# Nanobody variants against an Arenibacter AIG2-like protein

The target was a gamma-glutamylcyclotransferase AIG2-like domain-containing protein from Arenibacter.

Target sequence: MNGKSTIKIQEGKVGMIGYGMLSSLESLEEILGRKYEDPTYWIHLSGLQRAWNFVAPNNDPNFPAEYINYESFYLKNNSAIPYEKSIFLNIIENKDIRLNCTLYFLTHEELALFDQFELGYTRIDVTDRVEEYNFENGKVYAYKALPEYEYDDINDGDKSIIEKRYLDLVLASYDKLGKEHKLEFEQSTLPHDPKLVAPVIHRKIRE

Starting nanobody, numbered sequentially: QVQLQESGGGLVQPGGSLRLSCAASGTGDRLSAPGWYRQAPGKERELVASIFISWGTSYAESVEGRFTISRDNVKNTLYLQMNSLKPEDTAMYYCRDKKHDSWGQGTQVTVSS

Structure prediction before any mutation:
């Protein structure tokens, strides 16, 4: 007992981490399709760092057709310019960093909904990385990029974009928690290249 | 299960505007991957606009730049702002919640001089 409190996970429940968009309760509830009425915990994961290095083709054939049945354009000087890849947040090993994030408790069936949403990611067991709590009767998971979507270096990147709306959503979710949480987000996140950020539009491809 | 109620349709002249609302009800339920569809007489129902979780919106080409989809998560309500309306926008407009596979009963929009 490293001075940690113990959470006894309710039967049939499992922990899920939000470290980016899922730190937003509104985003969580949209995927769930219901109000989230259990406690939300603000915690730290040891030895993990946020990074802007999940990269997937916009037309990736491994994704369901409904996720690739559109064309994507970034906006520059009032022009819409096609781009090929989207960049999202990921977590990577870094022993010197602690990651501030949310912890939710969901049923196993509900966590399966997030598996379907987190295309190109996989669950990792982070139970022993939670600094504030020990757990009984269950595990805590976070989503980490599959190796084929994890990039160390983005080059030829006139075709890879961080959607400004996504970045703004993530930043706003931490900004609402106050100055200290926002500062810690910045300290636990590898900086993105600002040139990769742009407003985008998505146009439905006719079937 | 979520129940959907559309409102805000009506008769309008070309170039006019309307704002459609879709109120979702059901204890504990939230709109998930919602969208607006329309069906003109004798035609198939078509997607008009959808809103993806936190990633943005998409539109049918025929309405892009004129229509705006939005949502209010506190009110659990989906909106469609329709500007610069044209006679070809005449249709019954339906709200859908994709996760719950739920449809509203529709609201009529008629654009005529």
């Amino acid at each position: 007992m490293n001075g940690k409190s113990t959470i006894k996970i309710q039967e049939g429940k499992v922990g899920m981490i939000g470290y980016g968009m899922l730190s937003s309760l509104e985003s969580l509830e949209e995927i769930l399709g219901r109000k989230y009425e259990d406690p939300t915990y603000w915690i730290h994961l040891s030895g993990l760092q946020r990074a802007w290095n999940f990269v997937a083709p916009n037309n990736d054939p491994n994704f369901p057709a409904e996720y690739i049945n559109y064309e994507s354009f970034y906006l520059k000087n009032n022009s819409a310019i096609p781009y090929e890849k989207s960049i999202f947040l990921n977590i990577i090993e870094n022993k010197d960093i602690r990651l501030n994030c949310t912890l939710y408790f969901l049923t196993h069936e509900e966590l399966a909904l997030f598996d379907q949403f987190e295309l190109g990611y996989t669950r990792i067991d982070v139970t022993d990385r939670v600094e504030e709590y020990n757990f009984e009767n269950g595990k805590v998971y976070a989503y980490k990029a599959l190796p084929e979507y994890e990039y160390d270096d983005i080059n030829d990147g006139d075709k890879s974009i961080i959607e400004k709306r996504y970045l703004d959503l993530v930043l706003a979710s931490y900004d609402k928690l106050g100055k200290e949480h926002k500062l810690e987000f910045e300290q636990s996140t590898l900086p993105h290249d600002p040139k990769l950020v742009a407003p985008v539009i998505h146009r439905k491809i006719r079937e | 299960q979520v129940q959907l109620q559309e409102s805000g349709g009506g008769l309008v002249q070309p170039g006019g505007s309307l704002r459609l609302s879709c109120a979702a009800s059901g204890t504990g339920d939230r709109l998930s991957a919602p969208g607006w569809y329309r069906q003109a007489p004798g035609k198939e129902r078509e997607l008009v606009a959808s809103i993806f979780i936190s990633w943005g919106t998409s539109y049918a080409e025929s309405v892009e730049g004129r229509f705006t989809i939005s949502r209010d998560n506190v009110k659990n309500t989906l909106y469609l702002q329709m500007n610069s309306l044209k006679p070809e926008d005449t249709a019954m407009y339906y709200c859908r919640d994709k996760k719950h596979d739920s449809w509203g009963q529709g609201t009529q929009v008629t654009v005529s001089s």

All structures and binding effects described here were computed, not measured.

## Ser32→Asn and Ser58→Gly

With Ser32→Asn in CDR1 and Ser58→Gly in CDR2, the nanobody came out far behind the starting template in the prediction. Ser32 had hydrogen-bonded to the backbone of target Glu30, and Ser58 had rested against target His202. The variant could not be placed reliably, and either mutation may have been responsible.

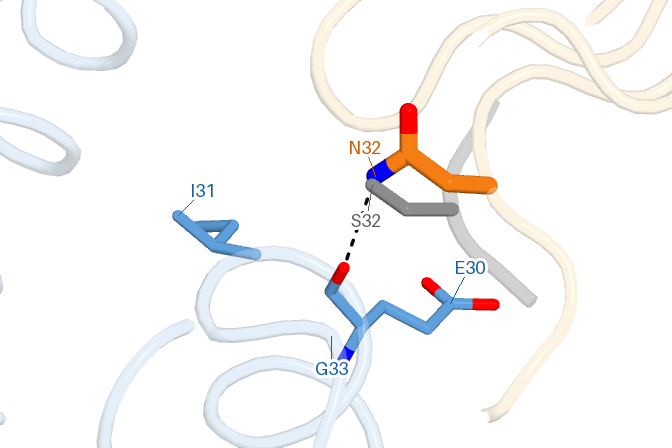
Ser32→Asn near target Glu30, Ile31 and Gly33, with the old side chain gray, the new one orange and target residues blue. In every panel, a dashed line is a polar contact in that particular model; the text counts only contacts that most of the models share.

## Leu31→Pro

Leu31→Pro in CDR1 was predicted to bind far more weakly, with no dependable binding mode. Leu31 had only grazed target Glu30, so lost contacts explained little. Proline restricts the backbone and may have distorted the loop.

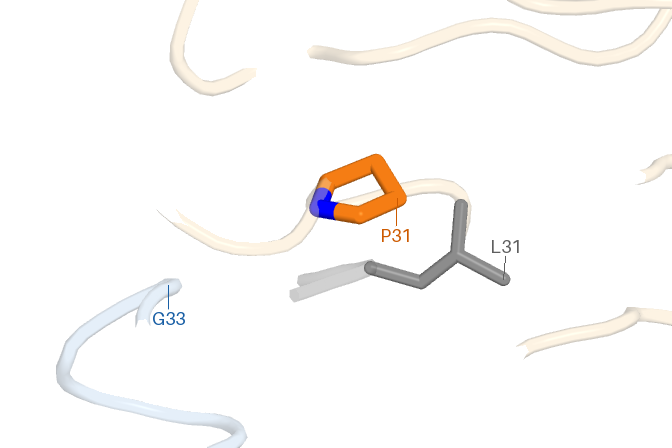
Leu31→Pro near target Gly33, overlaid on the template's pose.

## Arg30→Asn, Ile53→Gly and His100→Ser

Combining Arg30→Asn, Ile53→Gly and His100→Ser, one in each CDR, left the variant far behind in the prediction and its placement uncertain. Arg30 had formed a salt bridge with target Glu29, Ile53 had lain against target Ser27, Glu30, Ile31 and Phe117, and His100 had hydrogen-bonded to the target's Gly33 backbone. Shortening all three probably sacrificed both charge pairing and hydrophobic contact.

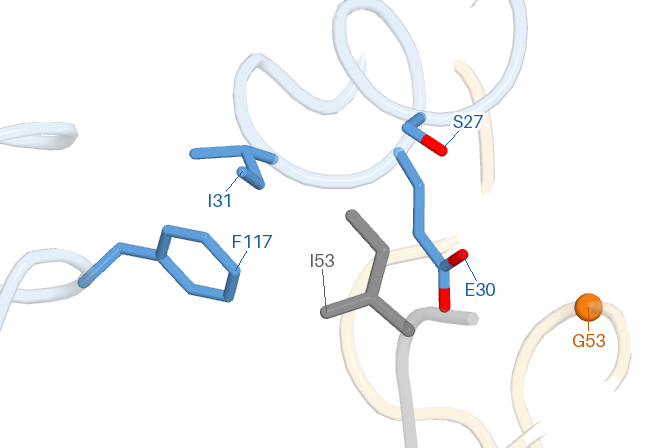
Ile53→Gly near target Ser27, Glu30, Ile31 and Phe117, overlaid on the template's pose.

## Gly28→Gln, Ser54→Gly and Tyr59→Phe

Much weaker binding was predicted for Gly28→Gln in CDR1 with Ser54→Gly and Tyr59→Phe in CDR2. Ser54 had contacted target Met21, while the other two had only skimmed the surface. No reliable complex emerged. Removing one glycine and adding another might have altered the loops' shapes.

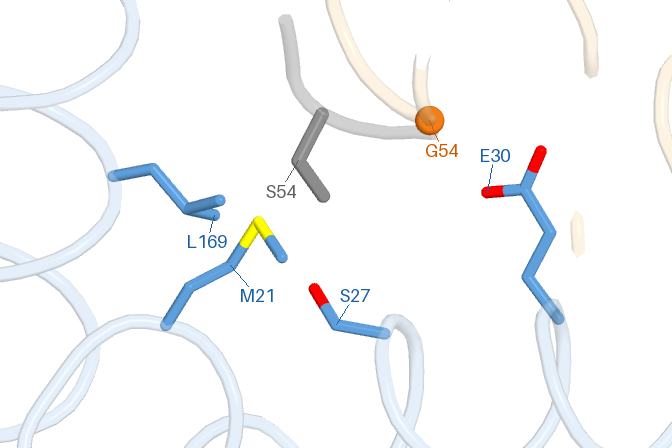
Ser54→Gly near target Met21, Ser27, Glu30 and Leu169, overlaid on the template's pose.

## Ile53→Leu, Trp55→Ile and Gly56→Arg

The CDR2 mutations Ile53→Leu, Trp55→Ile and Gly56→Arg came out ahead in the prediction and gave a new template. Leu53 kept isoleucine's contacts, reached target Met21 and made a backbone hydrogen bond to target Glu30.

Trp55 and Gly56 had hardly engaged the target. Now Ile55 sat against its helical Arg165, Tyr166 and Leu169, while Arg56 formed a salt bridge with its Glu163 and touched His202. Together these gains plausibly outweighed Ser58's lost contact with target His202.

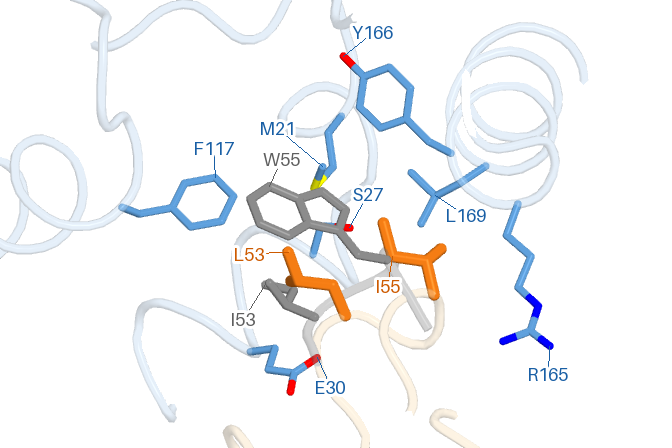
Ile53→Leu and Trp55→Ile among target Met21, Phe117, Arg165, Tyr166 and Leu169.

## Phe52→Trp, Leu53→Tyr and Ser54→Asp

Phe52→Trp, Leu53→Tyr and Ser54→Asp in CDR2 were together predicted to bind much more weakly, and the variant found no convincing position. Phe52 and Leu53 had both lain against target Glu30 and Phe117. Larger rings may have crowded that patch, and Asp54 may have been repelled by Glu30.

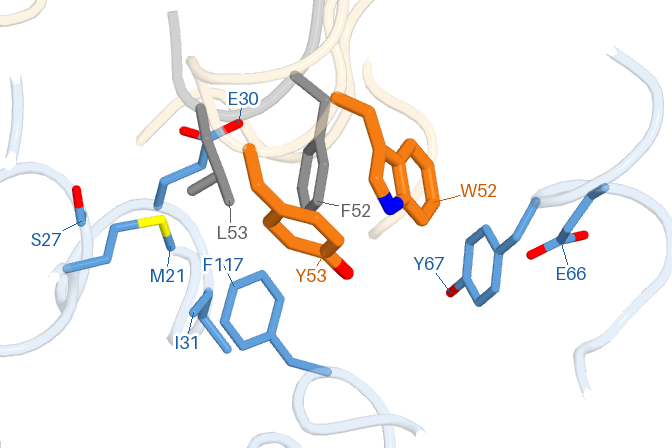
Leu53→Tyr and Phe52→Trp near target Met21, Glu30, Ile31, Tyr67 and Phe117.

## Arg30→Asn

On its own, Arg30→Asn in CDR1 fell far behind in the prediction, without a trustworthy placement. Arginine had paired with target Glu29, lain along Arg34 and Lys35, and shared a backbone hydrogen bond with Gly33. Its reach and charge apparently mattered despite the nearby positive Lys35, and short, neutral asparagine supplied neither.

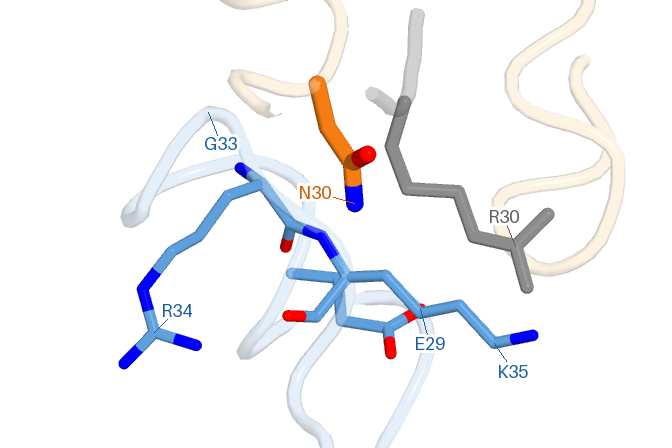
Arg30→Asn beside target Glu29, Gly33, Arg34 and Lys35.

## Arg30→Asn, Ala33→Ser and Lys99→Arg

Joined by Ala33→Ser in CDR1 and Lys99→Arg in CDR3, Arg30→Asn was predicted to bind more weakly than the template. Asn30 only brushed the target, and Ser33 lost alanine's backbone hydrogen bond to target Glu30. Arg99 hydrogen-bonded to the backbone of target Ile31 and Leu32, which may explain why the setback was smaller than with Asn30 alone.

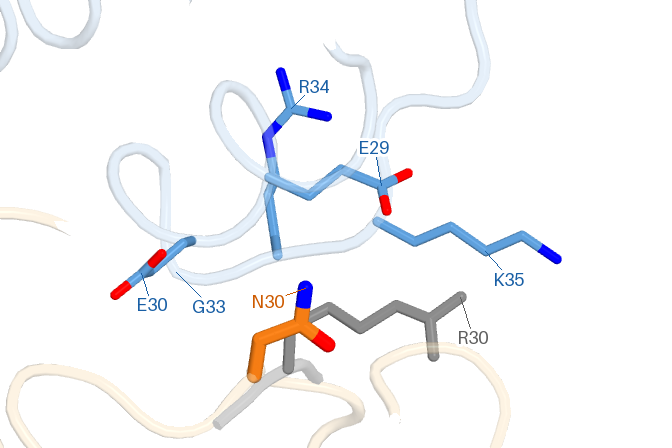
Arg30→Asn with target Glu29, Glu30, Gly33, Arg34 and Lys35.

## Thr57→Glu and Ser58→Val

Tighter binding was predicted for Thr57→Glu with Ser58→Val in CDR2, and both were carried forward. Glu57 replaced threonine's hydrogen bond to target Arg165 with a salt bridge. Val58 kept serine's contact with target Tyr70 and added His202 and Lys204, while binder Tyr59 gained a backbone hydrogen bond to Lys204. Valine favors extended backbones and may have helped align this segment with the target's strand.

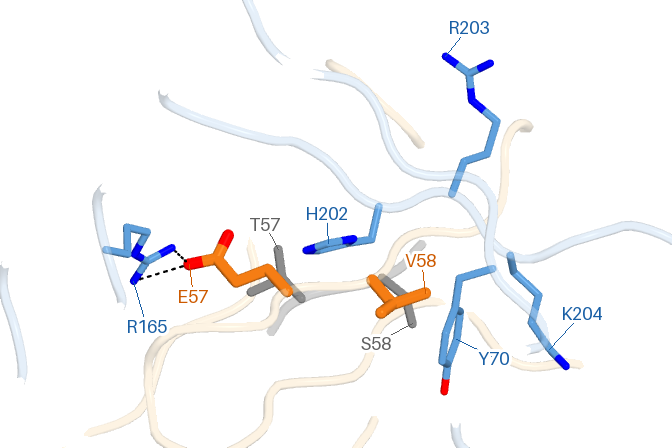
Ser58→Val and Thr57→Glu near target Tyr70, Arg165, His202 and Lys204.

## Ser32→Arg, Ser54→Ala and Lys99→Val

The variant carrying Ser32→Arg, Ser54→Ala and Lys99→Val came out behind in the prediction. Arg32 hydrogen-bonded to the backbone of target Ile31 instead of Glu30. Ala54 touched target Met21 but lacked the earlier backbone hydrogen bond to Arg165, and Val99 gave up lysine's contacts with target Leu32 and Gly33. New CDR2 contacts with target Tyr67 and Tyr70 apparently did not compensate.

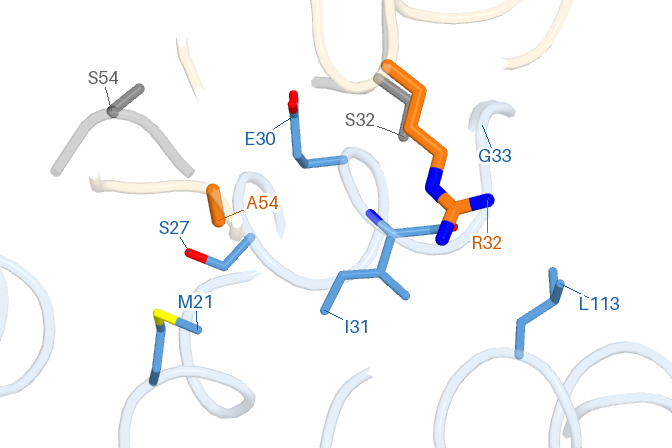
Ser32→Arg and Ser54→Ala near target Met21, Ser27, Glu30, Ile31 and Gly33.

## Asp29→Tyr

Asp29→Tyr in CDR1 was predicted to bind more tightly and entered the template. Both residues made only glancing contact around target Gly33, so the contacts did not explain the gain. Removing a negative charge near the target's Glu29 and Glu30 was one possible cause.

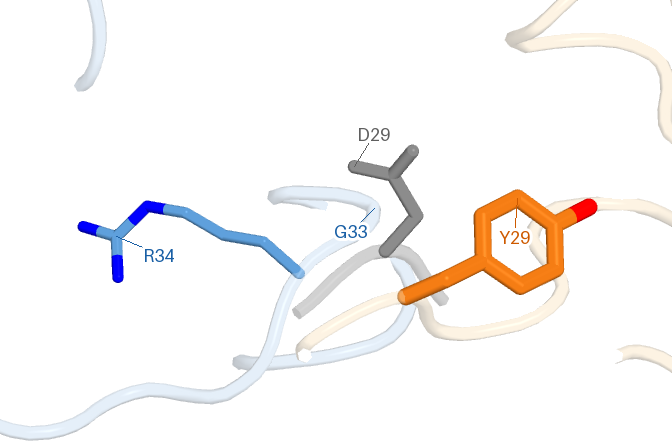
Asp29→Tyr beside target Gly33 and Arg34.

## Leu31→Ile and Ser32→Glu

The prediction put Leu31→Ile with Ser32→Glu far behind, and the complex was poorly defined. Leu31 had been peripheral in CDR1, but Ser32 had hydrogen-bonded to the backbone of target Glu30. Glutamate could not donate that side-chain bond and would have brought like charges together, although isoleucine's branching may also have disturbed the loop.

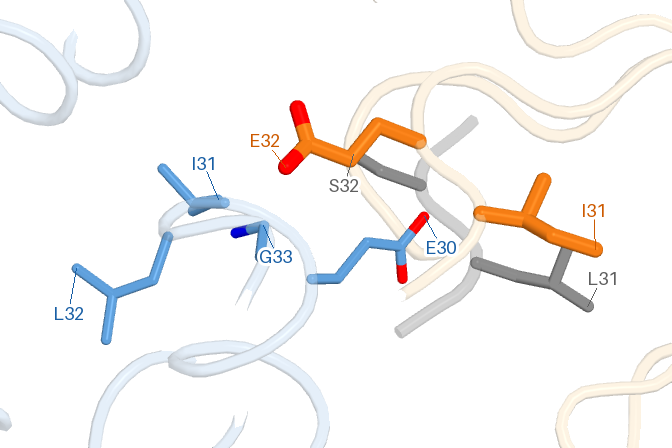
Ser32→Glu and Leu31→Ile near target Glu30, Ile31, Leu32 and Gly33.

## Arg30→Asp and Ser54→Tyr

Arg30→Asp with Ser54→Tyr was predicted to bind far more weakly and could not be positioned with confidence. Aspartate reversed the charge that had paired with target Glu29. Tyrosine added considerable bulk where Ser54 had made a backbone hydrogen bond to target Arg165. Either could have been disruptive.

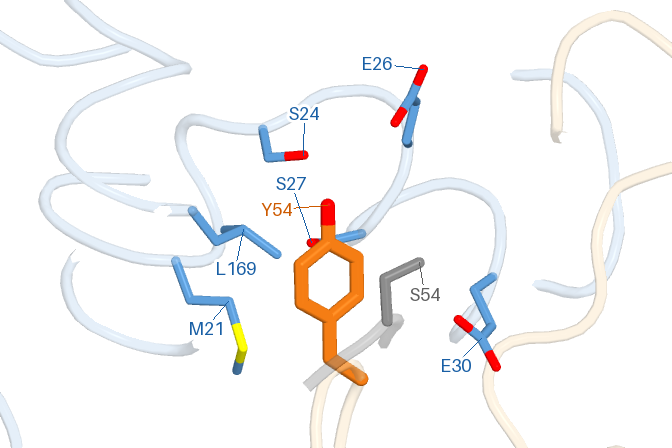
Ser54→Tyr near target Met21, Glu26, Ser27, Glu30 and Leu169, overlaid on the template's pose.

## Phe52→Ile and Ile55→Trp

Phe52→Ile with Ile55→Trp came out ahead in the prediction and became the template. Ile52 touched target Tyr70 in place of Glu30 and Phe117. Trp55 kept contact with target Tyr166 and Leu169, added Met21, Phe88 and Glu163, and made a backbone hydrogen bond to Arg165. Binder Leu53 traded several contacts for target Tyr67, and Ser54 gained a hydrogen bond to target Ser27.

Tryptophan had scarcely reached the target in the starting nanobody, so its fit in this largely hydrophobic pocket probably depended on the remodelled CDR2 around it.

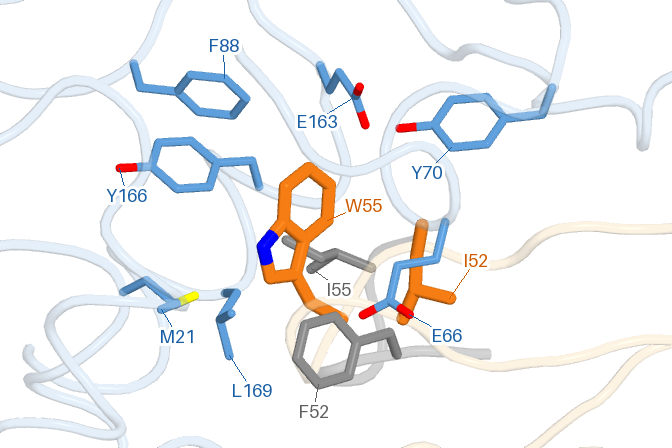
Ile55→Trp and Phe52→Ile among target Met21, Tyr70, Phe88, Tyr166 and Leu169.

## Pro34→His, Ser54→Met and Arg56→Met

Far weaker binding was predicted for Pro34→His in CDR1 with Ser54→Met and Arg56→Met in CDR2. His34, like proline, hardly met the target. Met54 reached target Met21 and Phe117 but lost the hydrogen bond to Ser27. Met56 stayed against target Tyr70 and His202, without arginine's hydrogen bonds to them or its salt bridge to Glu163. Added hydrophobic contact seemed a poor exchange for these polar interactions.

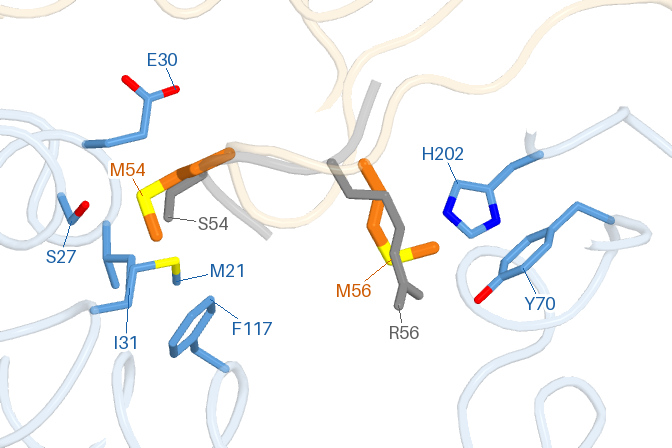
Ser54→Met and Arg56→Met near target Met21, Ser27, Tyr70, Phe117 and His202.

## The resulting design and the target's preferences

The best design carried Asp29→Tyr, Phe52→Ile, Ile53→Leu, Gly56→Arg, Thr57→Glu and Ser58→Val, with Trp55 restored. It was predicted to bind far more tightly than the starting nanobody, through a confidently modelled interface.

Final sequence: QVQLQESGGGLVQPGGSLRLSCAASGTGYRLSAPGWYRQAPGKERELVASIILSWREVYAESVEGRFTISRDNVKNTLYLQMNSLKPEDTAMYYCRDKKHDSWGQGTQVTVSS

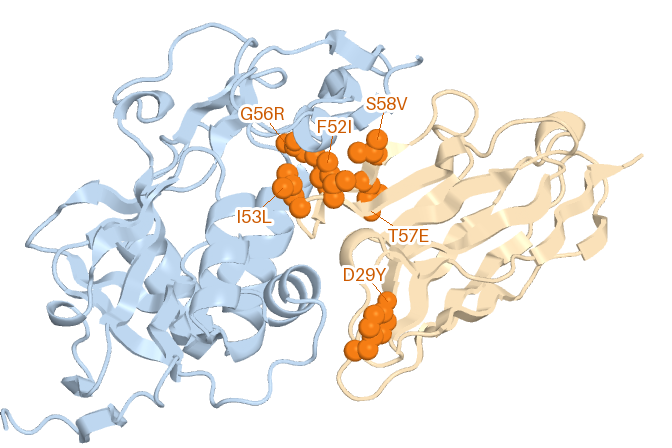
The final complex, with the target pale blue, the nanobody pale orange and side chains that differ from the start as orange spheres.

The predictions favored a CDR1 that held the target's Glu29–Lys35 segment, with long, positive Arg30 facing Glu29 and small, polar Ser32 bonding to the Glu30 backbone. Tyrosine was preferred to aspartate at binder position 29. Framework Arg71 and Glu64 and CDR3 Lys98 supplied salt bridges to target Glu30, Arg203 and Glu66, respectively, though they were never varied.

In CDR2, the predictions favored aliphatic side chains at 52, 53 and 58 against the target's Tyr70, Tyr67, Phe117 and His202, and tryptophan at 55 in the pocket lined by Met21, Phe88, Tyr166 and Leu169. They also favored complementary charges, with Arg56 opposite target Glu163 and Glu57 opposite target Arg165. These residues arrived in groups, so their individual contributions remained uncertain.

The clearest mutations to avoid were Arg30→Asn and Leu31→Pro, each strongly disfavored alone. Every variant that replaced Ser32 or Ser54 also came out behind in the prediction, as did those with larger rings at 52 and 53 or methionine at 56, though always alongside other mutations.